Mutating a minibinder against the mouse EphA1 ligand-binding domain

The surface covered by this 63-residue minibinder consisted of an exposed strand edge, neighbouring strands and surrounding loops on the ligand-binding domain of mouse ephrin type-A receptor 1. Every structure here was predicted, and every binding outcome was inferred from those predictions rather than measured.

Target sequence: EVTLMDTSTAQGELGWLLDPPETGWSEVQQMLNGTPLYMYQDCPIQEGGDTDHWLRSNWIYRGEEASRIYVELQFTVRDCKSFPGGAGPLGCKETFNLFYMESDQDVGIQLRRPLFQKVTTVAADQSFTIRDLASGSVKLNVERCSLGHLTRRGLYLAFHNPGSCVALVSVRVFYQRCAETVH

Starting binder: METLEYLEKLTALEVFEKYSVDYEIFASAIKNPSRSFIVKKGGKRYLFEIDPNNDVDVYEIRR

Each round mutated the best design so far, called the reference. Residues are the binder's unless marked as the target's.

Round 1 combined p.Phe16Arg, p.Tyr23Met, p.Lys31Trp and p.Val39Tyr. Phe16, in helix 1, had contacted target Gln46 and Phe83, and Tyr23, in helix 2, had rested against target Arg78 and Ile130. Lys31 and Val39 had made little contact. Modeled together, the four appeared to impair binding severely. The binder could not be placed reliably, so no single mutation could be blamed.

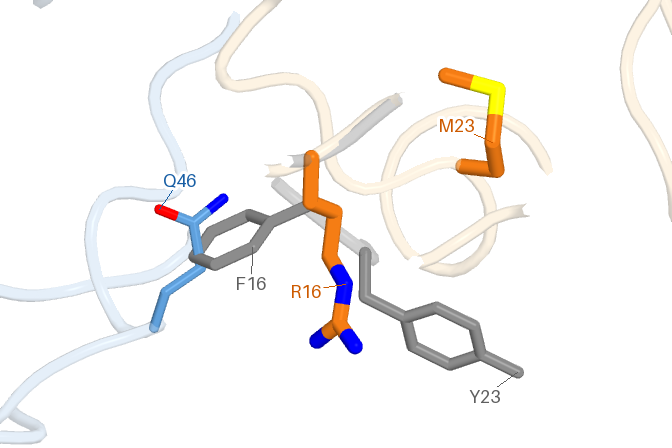
Mutations p.Phe16Arg and p.Tyr23Met near target Gln46, with the old binder overlaid on the new pose, old side chains gray, new ones orange and target residues blue. Dashes in these pictures mark polar contacts in a single prediction; the text counts only contacts that most of the models share.

Round 2 made p.Phe37Gln in strand 2, where the ring had lain against target Gln30. Predicted binding afterwards: reduced, tentatively. Gln37 touched target Val28 and hydrogen-bonded to target Gln30, but the pose shifted, breaking backbone hydrogen bonds from Ser20 to target Gln41 and from Ile25 to target Gln30. The ring may have helped seat the binder.

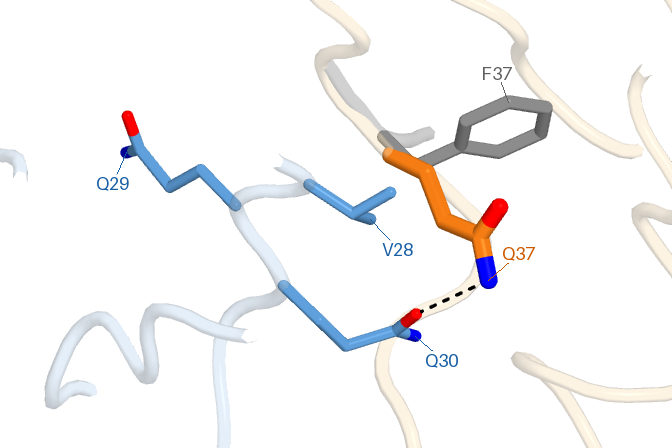
Mutation p.Phe37Gln beside target Val28, Gln29 and Gln30.

Round 3 paired p.Glu17Ser with p.Tyr23Pro. Glu17, in helix 1, had grazed target Gln46, while Tyr23 had leaned on target Arg78 and Ile130. Seemingly, this variant's predicted affinity was far higher, and it became the reference. Ser17 settled against target Gln46, Pro23 retained the contact with target Arg78, and Lys31 reached target Gly136. Proline often suits the start of a helix and may have steadied helix 2, although neither mutation was tested alone.

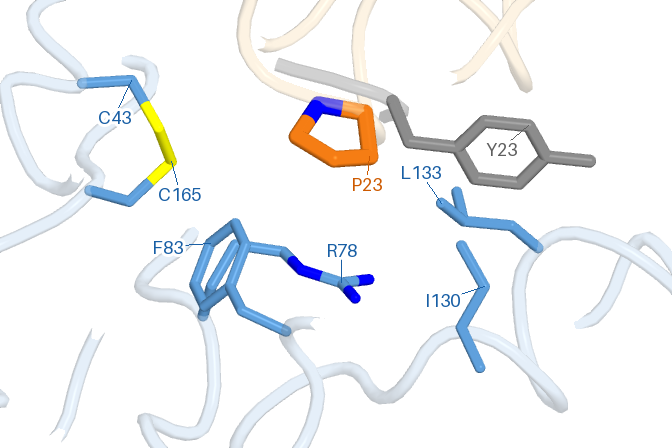
Mutation p.Tyr23Pro among target Arg78, Phe83, Ile130 and Leu133.

Round 4 introduced p.Ile38Tyr and p.Arg45Asp. Ile38, in strand 2, had paired backbones with target Gln29 and packed against it, and Arg45, in strand 3, had formed a salt bridge with target Glu13. The prediction for the pair: likely a poorer binder than the reference. Tyr38 preserved the old contacts, whereas Asp45 put a negative charge beside target Glu13. Repulsion was the plausible cause, though the tyrosine could have contributed.

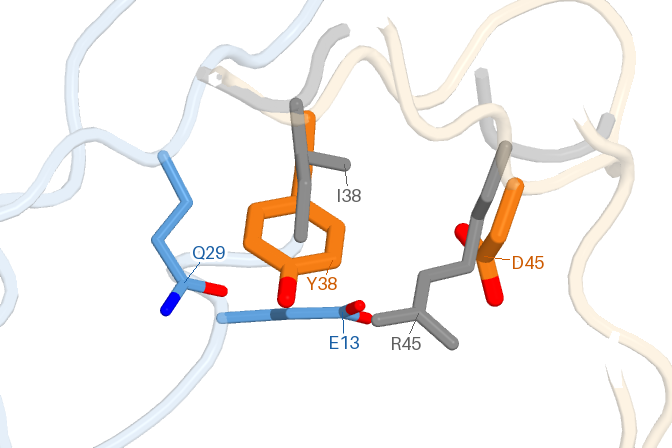
Mutations p.Ile38Tyr and p.Arg45Asp with target Glu13 and Gln29.

Round 5 tried p.Leu13Val in helix 1 and p.Ala29Ser in helix 2, where the old residues had only brushed target Pro84 and Gln30, respectively. With the binder so modified, its computed affinity held steady, and the reference stayed. Val13 made no lasting contact, and Ser29 hydrogen-bonded to target Gln30. Such a bond may only repay the cost of displacing water.

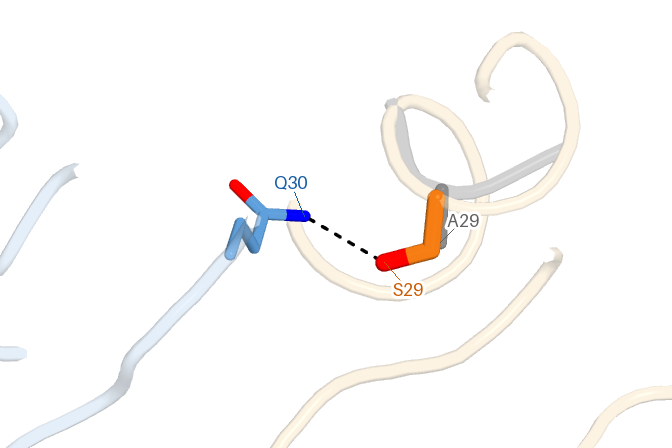
Mutation p.Ala29Ser next to target Gln30.

Round 6 made p.Asp22Thr in the loop before helix 2. Asp22 had nestled against target Gln41 and Cys165, with a backbone hydrogen bond to the former, and had also bonded to the backbone of target Ala167. Bottom line: poorer predicted binding. Thr22 added a bond to target Gln41 but lost the one to target Ala167, and Ser20 lost its own bond to target Gln41. A carboxylate probably suited this backbone site better than a branched alcohol.

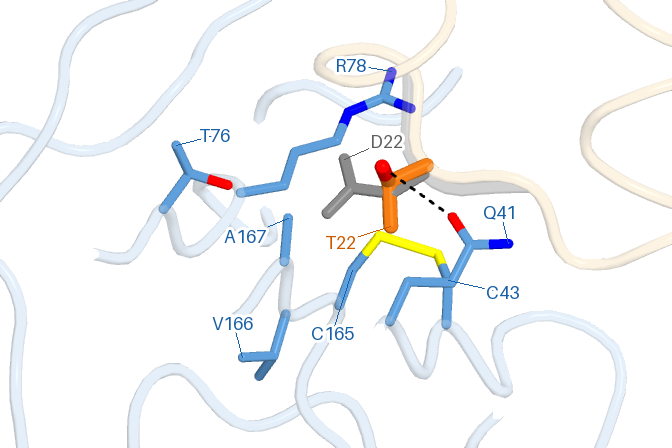
Mutation p.Asp22Thr amid target Gln41, Cys165 and Ala167.

Round 7 combined p.Ser20Tyr, p.Glu24Leu, p.Ala27Val and p.Ser36Thr. Loop residue Ser20 had made its backbone bond to target Gln41. In helix 2, Glu24 had touched target Thr76, Phe128 and Val138, and Ala27 target Leu133, while Ser36 had skimmed target Gln30. As modeled, the set appeared to impair binding greatly. Tyr20 reached target Gln46 and Val27 target Gly136, but Leu24 no longer met target Val138, and Pro23 left target Arg78. Bulkier or branched side chains may have unseated helix 2, but no culprit was isolated.

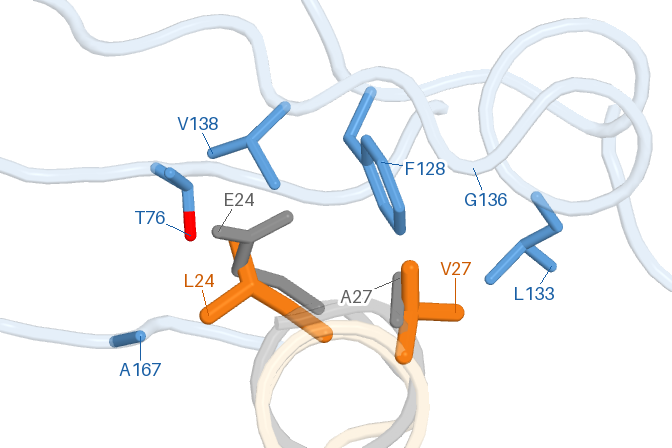
Mutations p.Glu24Leu and p.Ala27Val facing target Thr76, Phe128, Leu133, Gly136 and Val138.

Round 8 paired p.Ser20Trp with p.Ile38Asn, at positions that had made backbone bonds to target Gln41 and Gln29, respectively. Computed binding after both: reduced, tentatively. Those bonds survived, and Trp20 lay against target Pro44 and Glu47. Asn38 exchanged packing against target Gln29 for a hydrogen bond, and Asp22 lost its bond to target Ala167. Either the large indole or the loss of a strand-favoring isoleucine could have been responsible.

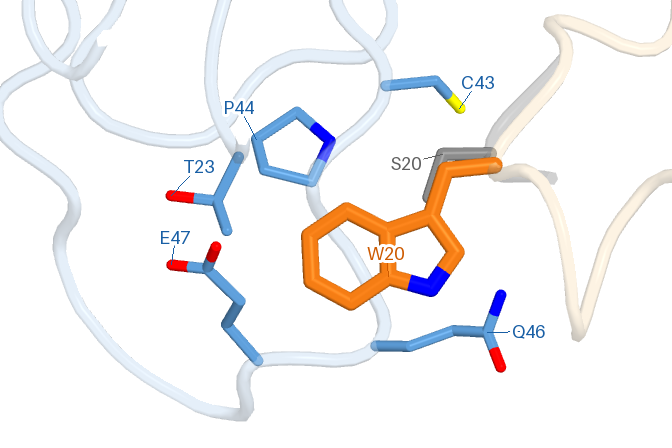
Mutation p.Ser20Trp near target Pro44, Gln46 and Glu47.

Round 9 tested p.Lys40His in strand 2. Lys40 had paired backbones with target Glu27 and formed a salt bridge with target Glu13. Seemingly, the variant's modeled affinity was lower than the reference's. His40 kept the pairing and leaned on target Glu27, but the salt bridge vanished. Shorter and mostly uncharged, histidine was probably a poor partner for target Glu13.

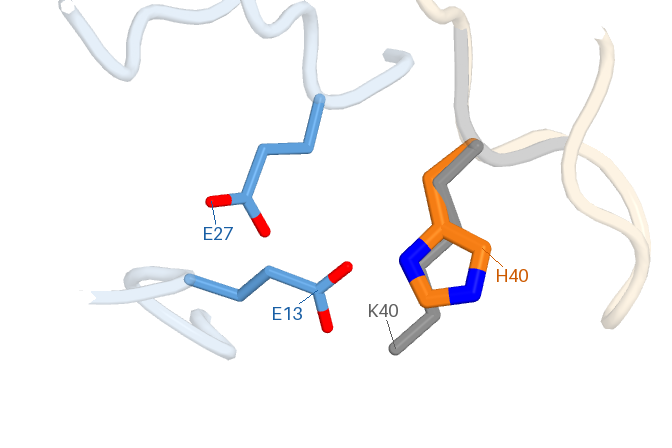
Mutation p.Lys40His with target Glu13 and Glu27.

Round 10 made p.Ser20His alone, replacing the serine whose backbone bond went to target Gln41. The prediction for this one: likely a slightly better binder, and it became the reference. His20 kept the same bond, while Phe16 gained contacts with target Gln46 and Phe83. The histidine's own contacts did not explain the gain.

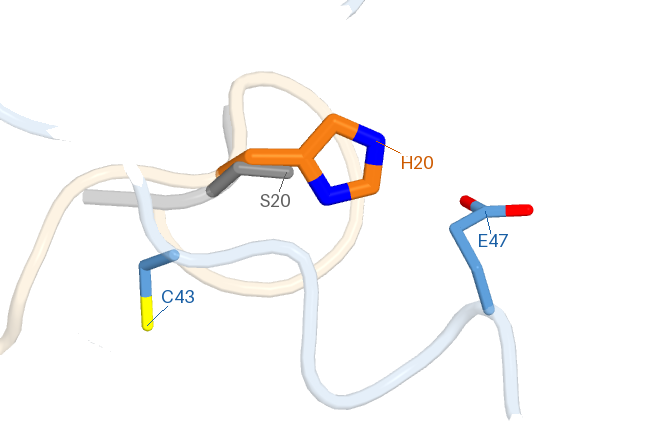
Mutation p.Ser20His near target Cys43 and Glu47.

Round 11 introduced p.Lys31Ala and p.Asn32Gln. Lys31, in helix 2, had touched target Gly136 and bonded to the backbone of target Ser137, while Asn32, in the following loop, had touched target Met31 and bonded to its backbone. Through these changes the expected affinity held steady, and neither was kept. Ala31 lost the hydrogen bond, whereas Gln32 spanned target Met31 and Leu32 and bonded to the backbone of target Asn33. Gains and losses may have cancelled.

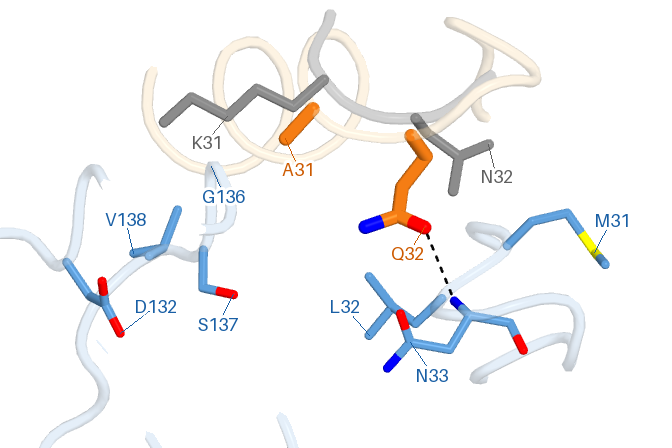
Mutations p.Lys31Ala and p.Asn32Gln with target Met31, Leu32, Asn33, Gly136 and Ser137.

Round 12 combined p.Glu24Ser, p.Asn32Gln, p.Ser34Glu and p.Glu49Leu. In this reference, Glu24 had formed a salt bridge with target Arg78, Asn32 had held target Met31, loop residue Ser34 had grazed that methionine, and Glu49, in strand 3, had lacked a steady partner. Bottom line: slightly improved predicted binding, and all four were carried forward. Ser24 hydrogen-bonded to target Thr76 and touched target Phe128, Gln32 repeated its round 11 contacts, Glu34 rested on target Met31, and Leu49 found no partner. The small hydroxyl at position 24 may have helped, but the credit could not be divided.

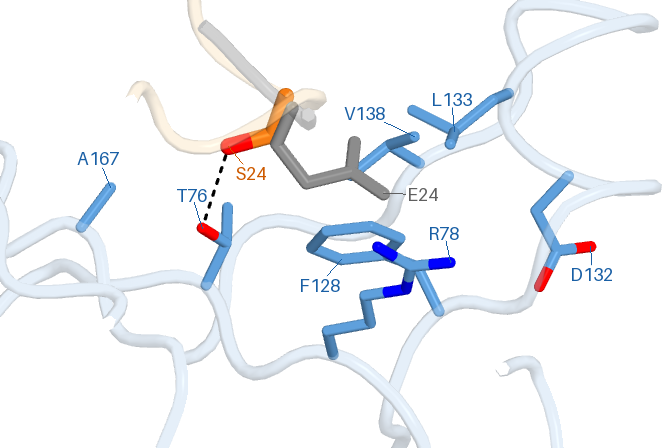
Mutation p.Glu24Ser among target Thr76, Arg78 and Phe128.

Round 13 made p.Ser36His in strand 2, where serine had scarcely reached target Gln30. Once modeled, it appeared to leave binding unaffected, and the reference stayed. His36 only brushed target Gln30 and Met31, suggesting a peripheral position. Ser28 lost its hydrogen bond to target Gln30 without evident net cost.

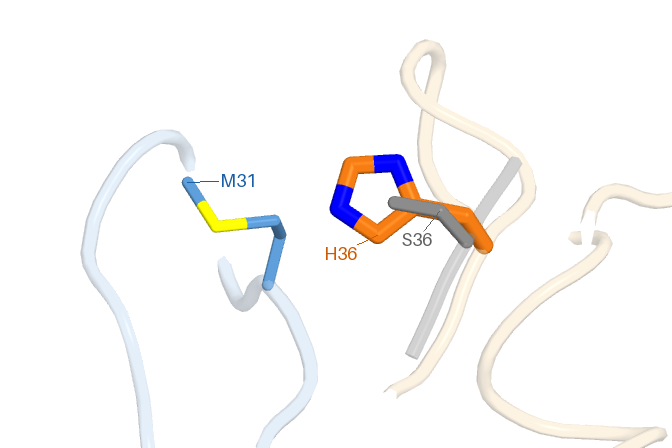
Mutation p.Ser36His beside target Met31.

Round 14 paired p.Ala29Asn with p.Gly42Leu. Ala29 had lightly touched target Gln30, and loop residue Gly42 target Pro21 and Glu22. Predicted binding after the pair: sharply reduced, tentatively. Asn29 bonded to target Gln30 and Leu42 met target Glu22, but Ile25 lost its backbone bond to target Gln30, and Gln32 came away from target Met31 and Leu32. The loop may have needed glycine's flexibility, or asparagine may have crowded a spot where serine had seemed tolerable.

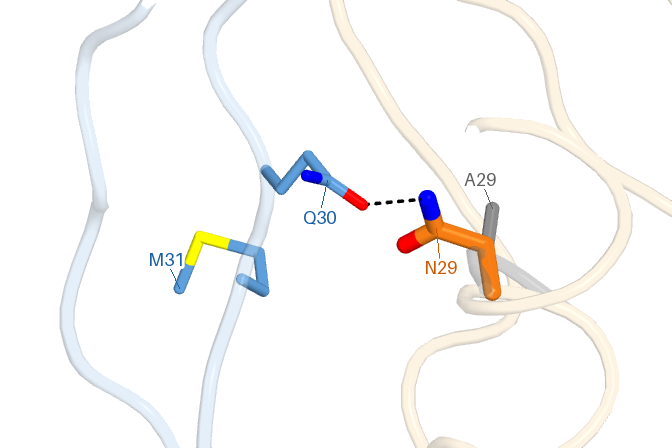
Mutation p.Ala29Asn near target Gln30 and Met31.

The best design overall came from round 12 and carried p.Glu17Ser, p.Ser20His, p.Tyr23Pro, p.Glu24Ser, p.Asn32Gln, p.Ser34Glu and p.Glu49Leu. It was predicted to bind far better than the start, with a confidently modeled interface.

Final binder: METLEYLEKLTALEVFSKYHVDPSIFASAIKQPERSFIVKKGGKRYLFLIDPNNDVDVYEIRR

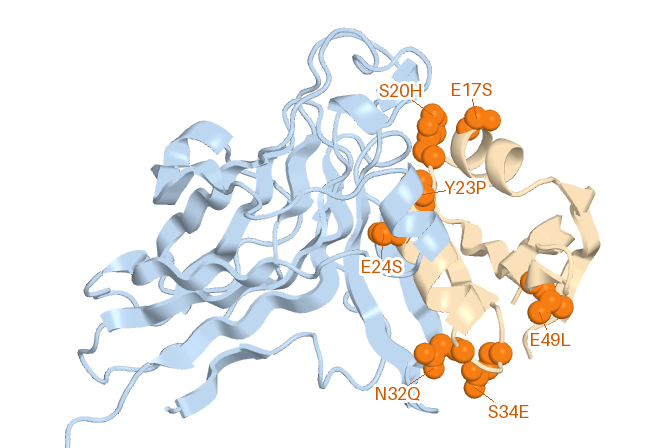
The whole final complex, with the target pale blue, the binder pale orange and side chains that differ from the start as orange spheres.

Overall, the predictions favored a binder strand paired through Ile38 and Lys40 with target Gln29 and Glu27, supported by an aromatic residue at 37 and by long, positive side chains at 40 and 45 facing target Glu13. In the loop before helix 2, they slightly preferred histidine to serine at 20, and plainly preferred aspartate to threonine at 22, against target Gln41, Cys165 and Ala167. The favored helix began with Pro23, a small polar Ser24 at target Thr76 and a hydrophobic Ile25 on target Val28, and was followed by Gln32 reaching target Asn33, though the proline, serine and glutamine were only ever tested alongside other mutations.

The predictions disfavored removing positive charge near target Glu13 and, less certainly because the mutations came in groups, large aromatics at 20, extra bulk on the contact face of helix 2 and replacing Gly42. New hydrogen bonds to the target's Gln29, Gln30 or Gln41 brought no predicted gain in variants that gave up existing backbone bonds.